Nanobody mutations at the strand face of a cyanobacterial YcfA family protein

An isoleucine on a β-strand marks the center of this site on a YcfA family protein from Cyanophyceae, where four side chains of the starting nanobody converge. The structures and outcomes described here are all model predictions, and experiments might show different effects on binding.

Target, possibly one domain of the protein: MTKKEKLEKKAKERPQNLTFEEFETLLRQSGWILSRQKGSHRLWCSPNRQLLPIQPRKDGKAKLYQVQQFLNYQEEEKQCL

Starting nanobody: QVQLQESGGGLVMTGGSLRLSCAVSGRTSSVEAVAWFRQAPGKEREFVSGMLWSDGSTYSADSVKDRFTISRDKTKNTVYLQMNSLKPEDTAVYYCAAVALEYDSSRGGWQLYFYWGQGTQVTVSS

The predicted pose of the binder on its target:
């Protein structure tokens, strides 16, 4: 199982355990590019021009609603293929 | 709009080095970020290394972070990927990509555009 596949499974099944660093790794491996950064706020852009602003929780985990937004975007991109 | 052209690919022996270039032209002041991706035959395209244009910060995939370095020449609007200690598994077509923020007067707002280059082949032989 690739690192991307591992992280996608974690994001879908146990998103509360996904760290912010793991979330950003998943974004990179999914073809997204970090386009802007200001403090802890980071704006990611997909090849299909979807935008996802994210920031970590205080405990260093990913925010669940941002992970779900990412998963929704990835599902939309599959349907357009 | 932004145009990207990669160069510097070729055949190299295991352990060797190559430097890829990505010439960025057009509305270069609108570029927010540049990144390198690669795609080996029969595999999905994967992220290699990227750079934020505003502060020059960089990030790389774990598999290459100790061997590949992304850099730029701001005066030439060119991004480089220095690839050292090359391995056969680095064999792929390497693509430059950019994200640019451009004003669209017909919509009255800023829009993000994602641009790709044509790719350059890197082959690492044993």
């Amino acid at each position: 199982m690739t690192k991307k596949e591992k992280l996608e499974k974690k994001a879908k099944e146990r998103p509360q355990n996904l760290t912010f660093e793991e979330f950003e790794t998943l974004l990179r491996q999914s073809g997204w590019i970090l386009s802007r950064q200001k403090g802890s706020h980071r704006l990611w852009c997909s090849p299909n021009r979807q935008l996802l602003p994210i920031q970590p929780r205080k405990d260093g985990k990913a925010k669940l609603y941002q992970v779900q937004q990412f998963l929704n975007y990835q599902e939309e991109e599959k349907q357009c293929l | 709009q932004v145009q990207l052209q990669e160069s510097g690919g070729g055949l190299v022996m295991t352990g060797g080095s190559l430097r890829l270039s990505c010439a960025v032209s057009g509305r270069t002041s609108s570029v927010e970020a540049v990144a390198w991706f690669r795609q080996a035959p029969g595999k999905e395209r994967e992220f290699v290394s990227g750079m934020l244009w505003s502060d020059g910060s960089t990030y790389s995939a774990d598999s290459v972070k100790d061997r590949f370095t992304i850099s730029r020449d701001k005066t030439k609007n060119t991004v480089y990927l220095q690839m050292n200690s090359l391995k056969p598994e680095d064999t792929a077509v390497y693509y430059c990509a950019a994200v640019a923020l451009e004003y669209d007067s017909s919509r009255g707002g800023w829009q993000l555009y994602f641009y790709w280059g044509q790719g350059t082949q890197v082959t690492v032989s044993s």

Numbering runs sequentially along each chain and follows no antibody scheme. The central isoleucine, target Ile33, is covered by binder Ala35, Phe37, Val99 and Phe114. Binder Glu32 and Glu44 form salt bridges with target Arg36 and Lys4, respectively. Each round mutates the current lead, initially the starting design, and is compared with it.

Round 1 tests V99I/L101Y in CDR3, where Val99 packs on target Ile33, Ser35 and Cys45, and Leu101 grazes target Arg36. The variant ranks lower, and its placement on the target is uncertain. Both side chains grow, so crowding is possible, but neither can be singled out.

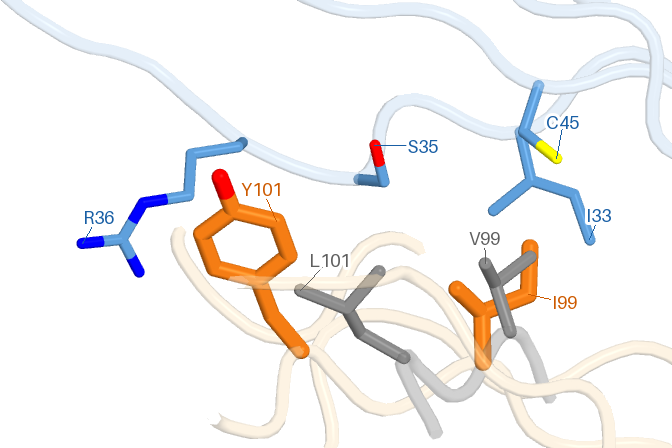
V99I/L101Y near target Ile33, Ser35, Arg36 and Cys45, with old side chains gray, new ones orange and target residues blue. These views use one predicted model apiece and draw its polar contacts as dashes; only those that persist from model to model count as bonds in the text.

Y59Q/F114V follows in round 2. In CDR2, Tyr59 rests on target Arg28 and Leu34, while Phe114 in CDR3 covers target Ile33, Ser46 and Pro47. This pair ranks lower, with no reliable binding mode predicted. Removing two aromatic rings probably sacrifices broad packing surfaces.

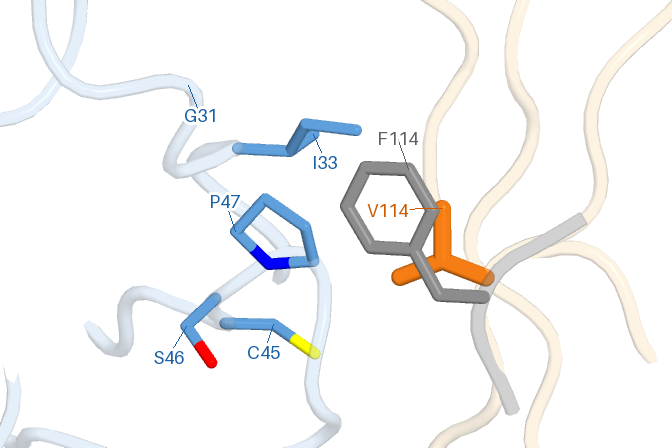
F114V beside target Ile33, Ser46 and Pro47.

Round 3 combines A33M, at a CDR1 alanine that lightly touches target Ile33, Leu34 and Ser35, with Y59E, at the tyrosine on target Arg28 and Leu34. The result ranks lower and cannot be placed with confidence. Methionine may be too large, or glutamate may cover the target leucine poorly.

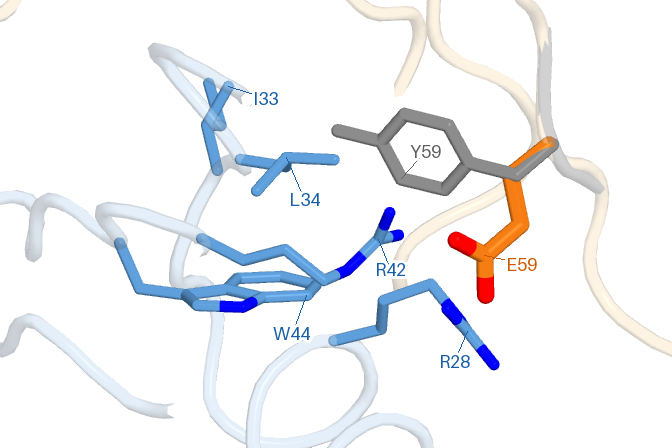
Y59E laid onto the earlier design's pose, near target Arg28 and Leu34.

In round 4, Y113D replaces a CDR3 tyrosine that only brushes target Arg49. The design ranks far higher and becomes the current lead. Asp113 packs against that arginine and forms a salt bridge with it, so the gain probably comes from turning a marginal contact into a complementary charge pair.

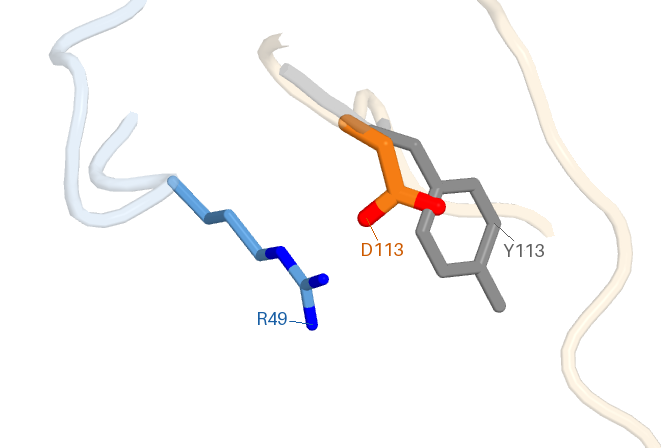
Y113D beside target Arg49.

Round 5 makes S54R in CDR2, where the serine has no persistent target contact. The ranking is essentially unchanged, and the mutation is not kept. Arg54 lies near the like charge of target Arg36, and binder Val99 loses its packing on target Ser35, neither at evident cost.

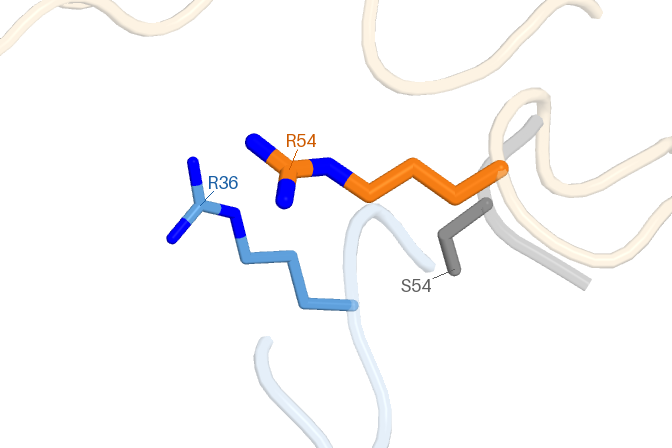
S54R beside target Arg36.

D55S/D113N, in round 6, alters two aspartates: Asp55 in CDR2 hydrogen-bonds to target Gln37, and Asp113 pairs with target Arg49. The variant ranks far lower. Ser55 holds no lasting contact, and binder Leu52 loses its packing on Gln37. Asn113 still packs on and hydrogen-bonds to Arg49 but cannot form a salt bridge. Either loss could explain the drop.

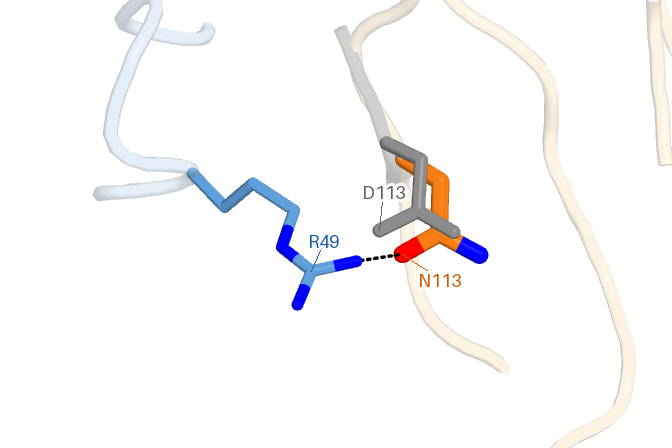
D113N beside target Arg49.

Round 7 joins E32D, which shortens the CDR1 glutamate salt-bridged to target Arg36, with S54R at the non-contacting serine. Together they rank higher, and both enter the current lead. Asp32 keeps the salt bridge, and it, Arg54 and binder Leu101 now pack on Arg36, despite the like charge of Arg54. Binder Leu112 also gains target Arg49 and Gln50. Since S54R alone was neutral, the shorter acid probably draws the loops closer, by itself or with help from Arg54.

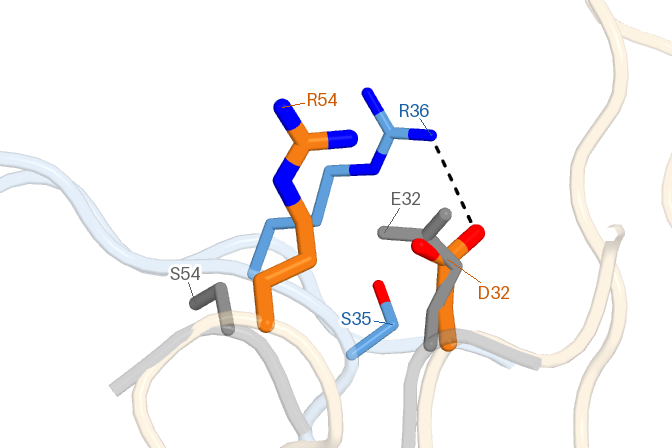
E32D/S54R near target Ser35 and Arg36.

Round 8 introduces A33L/L52F. Binder Ala33 now packs on target Ser35, and Leu52 in CDR2 lies along the target strand from Leu34 to Gln37. This design ranks far lower, and the model settles on no dependable arrangement. Two larger side chains may hold the loops away from the strand.

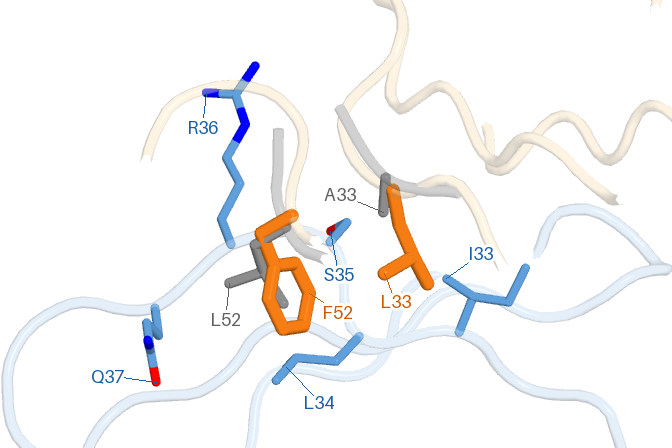
A33L/L52F laid onto the earlier design's pose, along target Ile33 to Gln37.

A33F, in round 9, changes only the alanine on target Ser35. It ranks far lower and leaves the docking in doubt. Bulk at this position is therefore a likely problem in itself, consistent with the methionine and leucine variants.

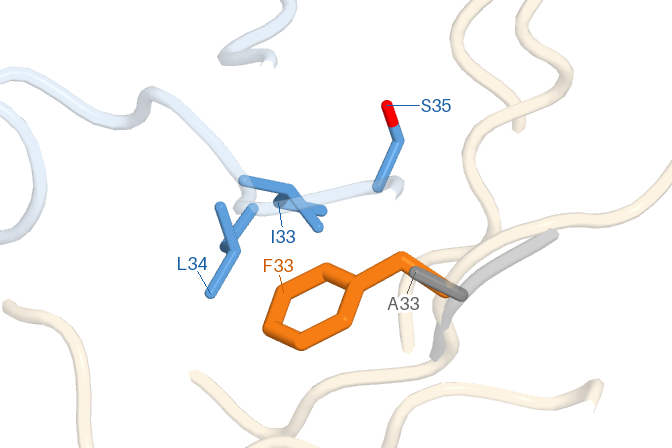
A33F laid onto the earlier design's pose, near target Ile33, Leu34 and Ser35.

In round 10, D32K/L112Q replaces the aspartate paired with target Arg36 and a CDR3 leucine that contacts target Cys45, Arg49, Gln50 and Leu51. The outcome is a lower rank. Lys32 merely skims target Ser35, and binder Arg54 and Leu101 stop packing on Arg36. Gln112 hydrogen-bonds to Ser35 but keeps only Leu51 of its former partners. The new bond apparently cannot offset the lost salt bridge and packing.

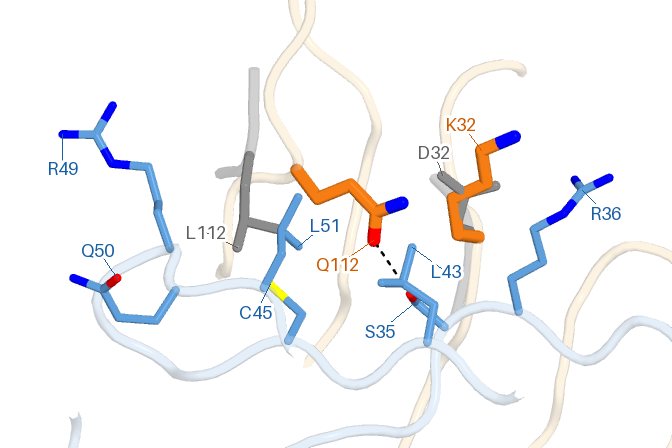
D32K/L112Q near target Ser35, Arg36, Cys45 and Leu51.

Round 11 tests D55T/L101P, where Asp55 hydrogen-bonds to target Gln37 and Leu101 packs on target Arg36 and Cys45. The pair ranks far lower. Thr55 makes no stable contact and Pro101 scarcely reaches Arg36. Binder Leu52 and Arg54 also leave Arg36, and Leu52 leaves Gln37, although Phe114 gains Cys45. The missing hydrogen bond or proline's backbone constraint may loosen this end of the interface.

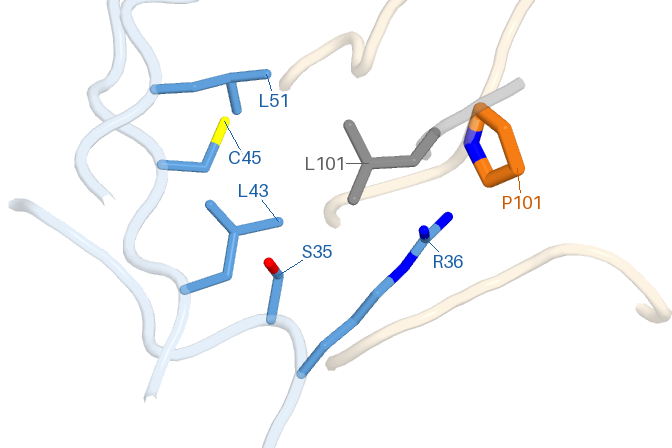
L101P near target Arg36 and Cys45.

V99Q, in round 12, acts on the valine packed against target Ile33 and Cys45. The variant ranks far lower, with no trustworthy complex predicted. A longer, polar side chain probably fits badly in this close, nonpolar contact.

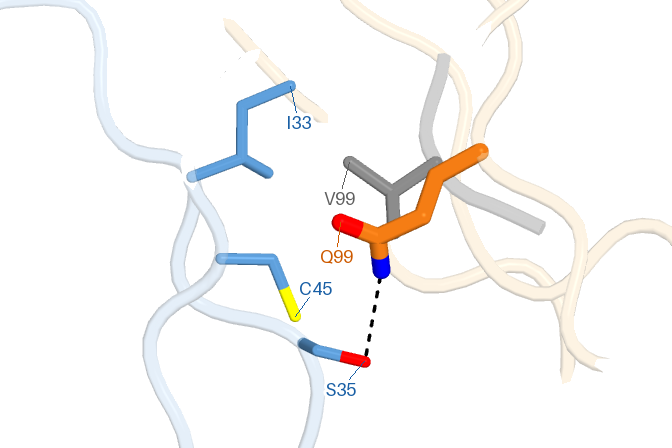
V99Q near target Ile33, Ser35 and Cys45.

Round 13 applies D32R/F114L to the acid at target Arg36 and the ring over target Ile33, Ser46 and Pro47. This combination ranks far lower, and its orientation is unresolved. Charge repulsion from Arg36 and reduced cover of Ile33 are both plausible causes.

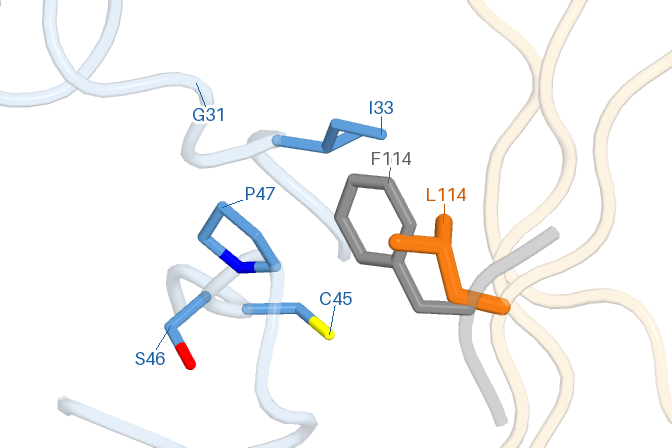
F114L beside target Ile33, Ser46 and Pro47.

Round 14 makes A33G/L52I, at the alanine on target Ser35 and the leucine along target Leu34 to Gln37. The design ranks higher and is carried forward as the current lead. Gly33 touches target Ile33, Leu34 and Ser35 only lightly, while Ile52 keeps the leucine's partners. These contacts do not explain the gain, though a smaller residue beside a β-branched one may sit better on the strand.

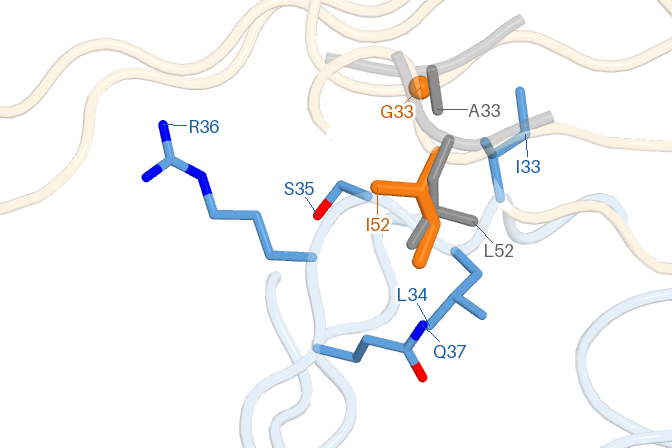
A33G/L52I along target Ile33 to Gln37.

In round 15, Q111R/F114I changes a CDR3 glutamine with no regular target contact and the phenylalanine on target Ile33, Ser46 and Pro47. It ranks lower. Arg111 also finds no partner, Ile114 retains only Pro47, and binder Phe47 loses a backbone hydrogen bond to target Gln29. The missing ring is the likelier cause.

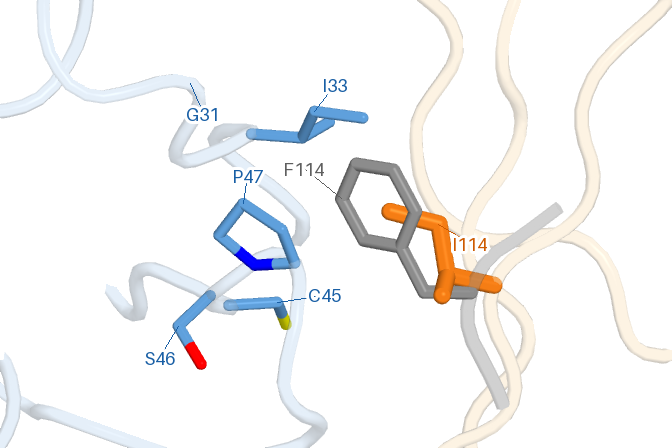
F114I beside target Ile33, Ser46 and Pro47.

Round 16 pairs I52L, a reversion at the residue along target Leu34 to Gln37, with F114L at the ring over target Ile33. The variant ranks far lower and has no well-defined position on the target. Leucine at binder position 52 docked in earlier leads, which points toward the loss of Phe114.

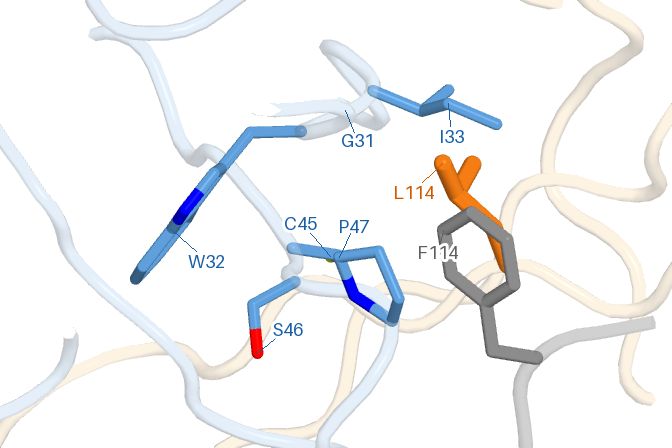
F114L laid onto the earlier design's pose, near target Ile33, Ser46 and Pro47.

I52L/F114I, in round 17, revisits the same strand contact and aromatic ring. A far lower rank results. Leu52 keeps the contacts of Ile52, but Ile114 again holds only target Pro47, and the bond from binder Phe47 to target Gln29 disappears. The drop exceeds that of round 15, hinting that isoleucine suits position 52 better, although the variants also differ at position 111.

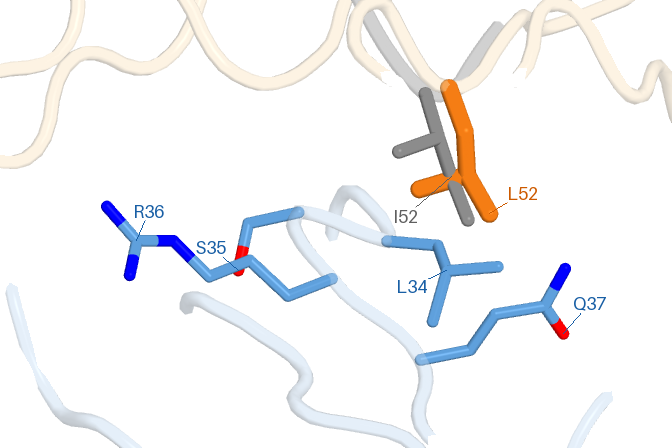
I52L along target Leu34 to Gln37.

Round 18 tests L112W, at the leucine touching target Cys45, Arg49 and Leu51. The mutant ranks lower. Trp112 keeps Cys45 and Leu51 and adds target Ser35, Arg36 and Leu43, but gives up Arg49, while binder Asp55 loses its hydrogen bond to target Gln37. The large ring may gain surface by disturbing more useful contacts.

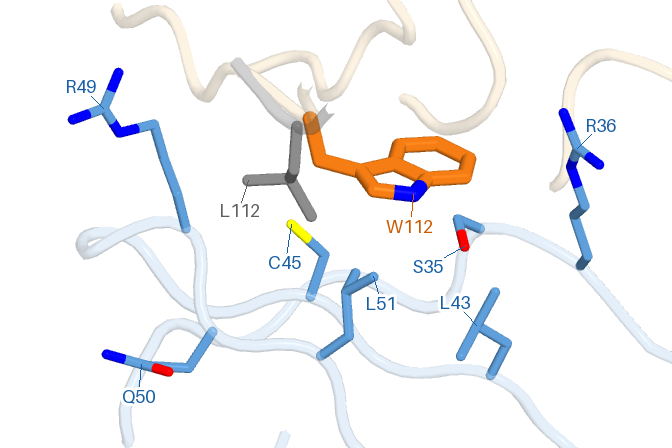
L112W near target Ser35, Arg36, Leu43, Cys45, Arg49 and Leu51.

Round 19 combines D55T, at the aspartate bonded to target Gln37, with F114M, at the ring on target Ile33, Ser46 and Pro47. The design ranks far lower, and no convincing complex emerges. Flexible methionine may replace the ring poorly, and threonine failed to hold Gln37 in round 11.

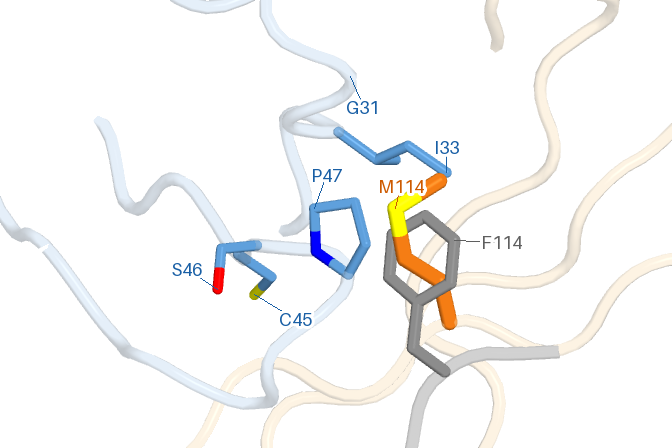
F114M laid onto the earlier design's pose, near target Ile33, Ser46 and Pro47.

The best design overall is that of round 14, carrying E32D/A33G/L52I/S54R/Y113D. It ranks far higher than the start, and its interface is predicted with confidence.

Final nanobody: QVQLQESGGGLVMTGGSLRLSCAVSGRTSSVDGVAWFRQAPGKEREFVSGMIWRDGSTYSADSVKDRFTISRDKTKNTVYLQMNSLKPEDTAVYYCAAVALEYDSSRGGWQLDFYWGQGTQVTVSS

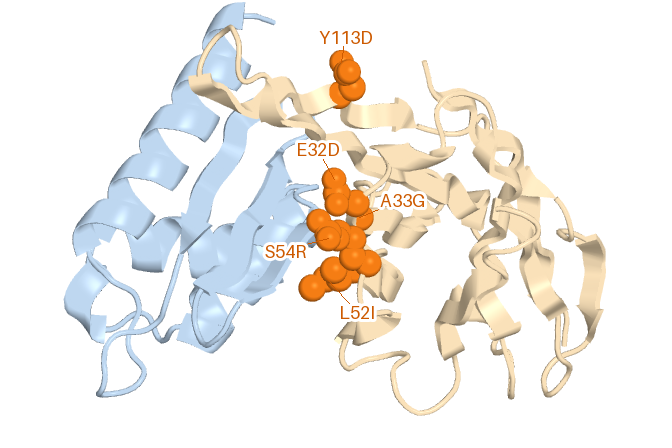
The final complex, with the target pale blue, the binder pale orange and side chains that differ from the start as orange spheres.

The predictions favor a nonpolar core over target Ile33 and Cys45, built from binder Ala35, Phe37, a compact Val99 and an aromatic Phe114, with leucines at 101 and 112 alongside. Every variant lacking Phe114 ranks lower, although each carries a second mutation. Binder Phe47 and Tyr59 cover target Arg28, and the strand from target Leu34 to Gln37 appears best matched by binder Ile52 together with a very small residue at binder position 33.

Around this core, the predictions favor acids: binder Asp113 for target Arg49, the clearest single gain, Asp32 for target Arg36, and Asp55 as a hydrogen-bond partner for target Gln37. They disfavor bulk at binder position 33, glutamine at 99 and tryptophan at 112. On the evidence of paired mutations, they also argue against positive charge at binder position 32 and against removing the aspartates at 55 and 113.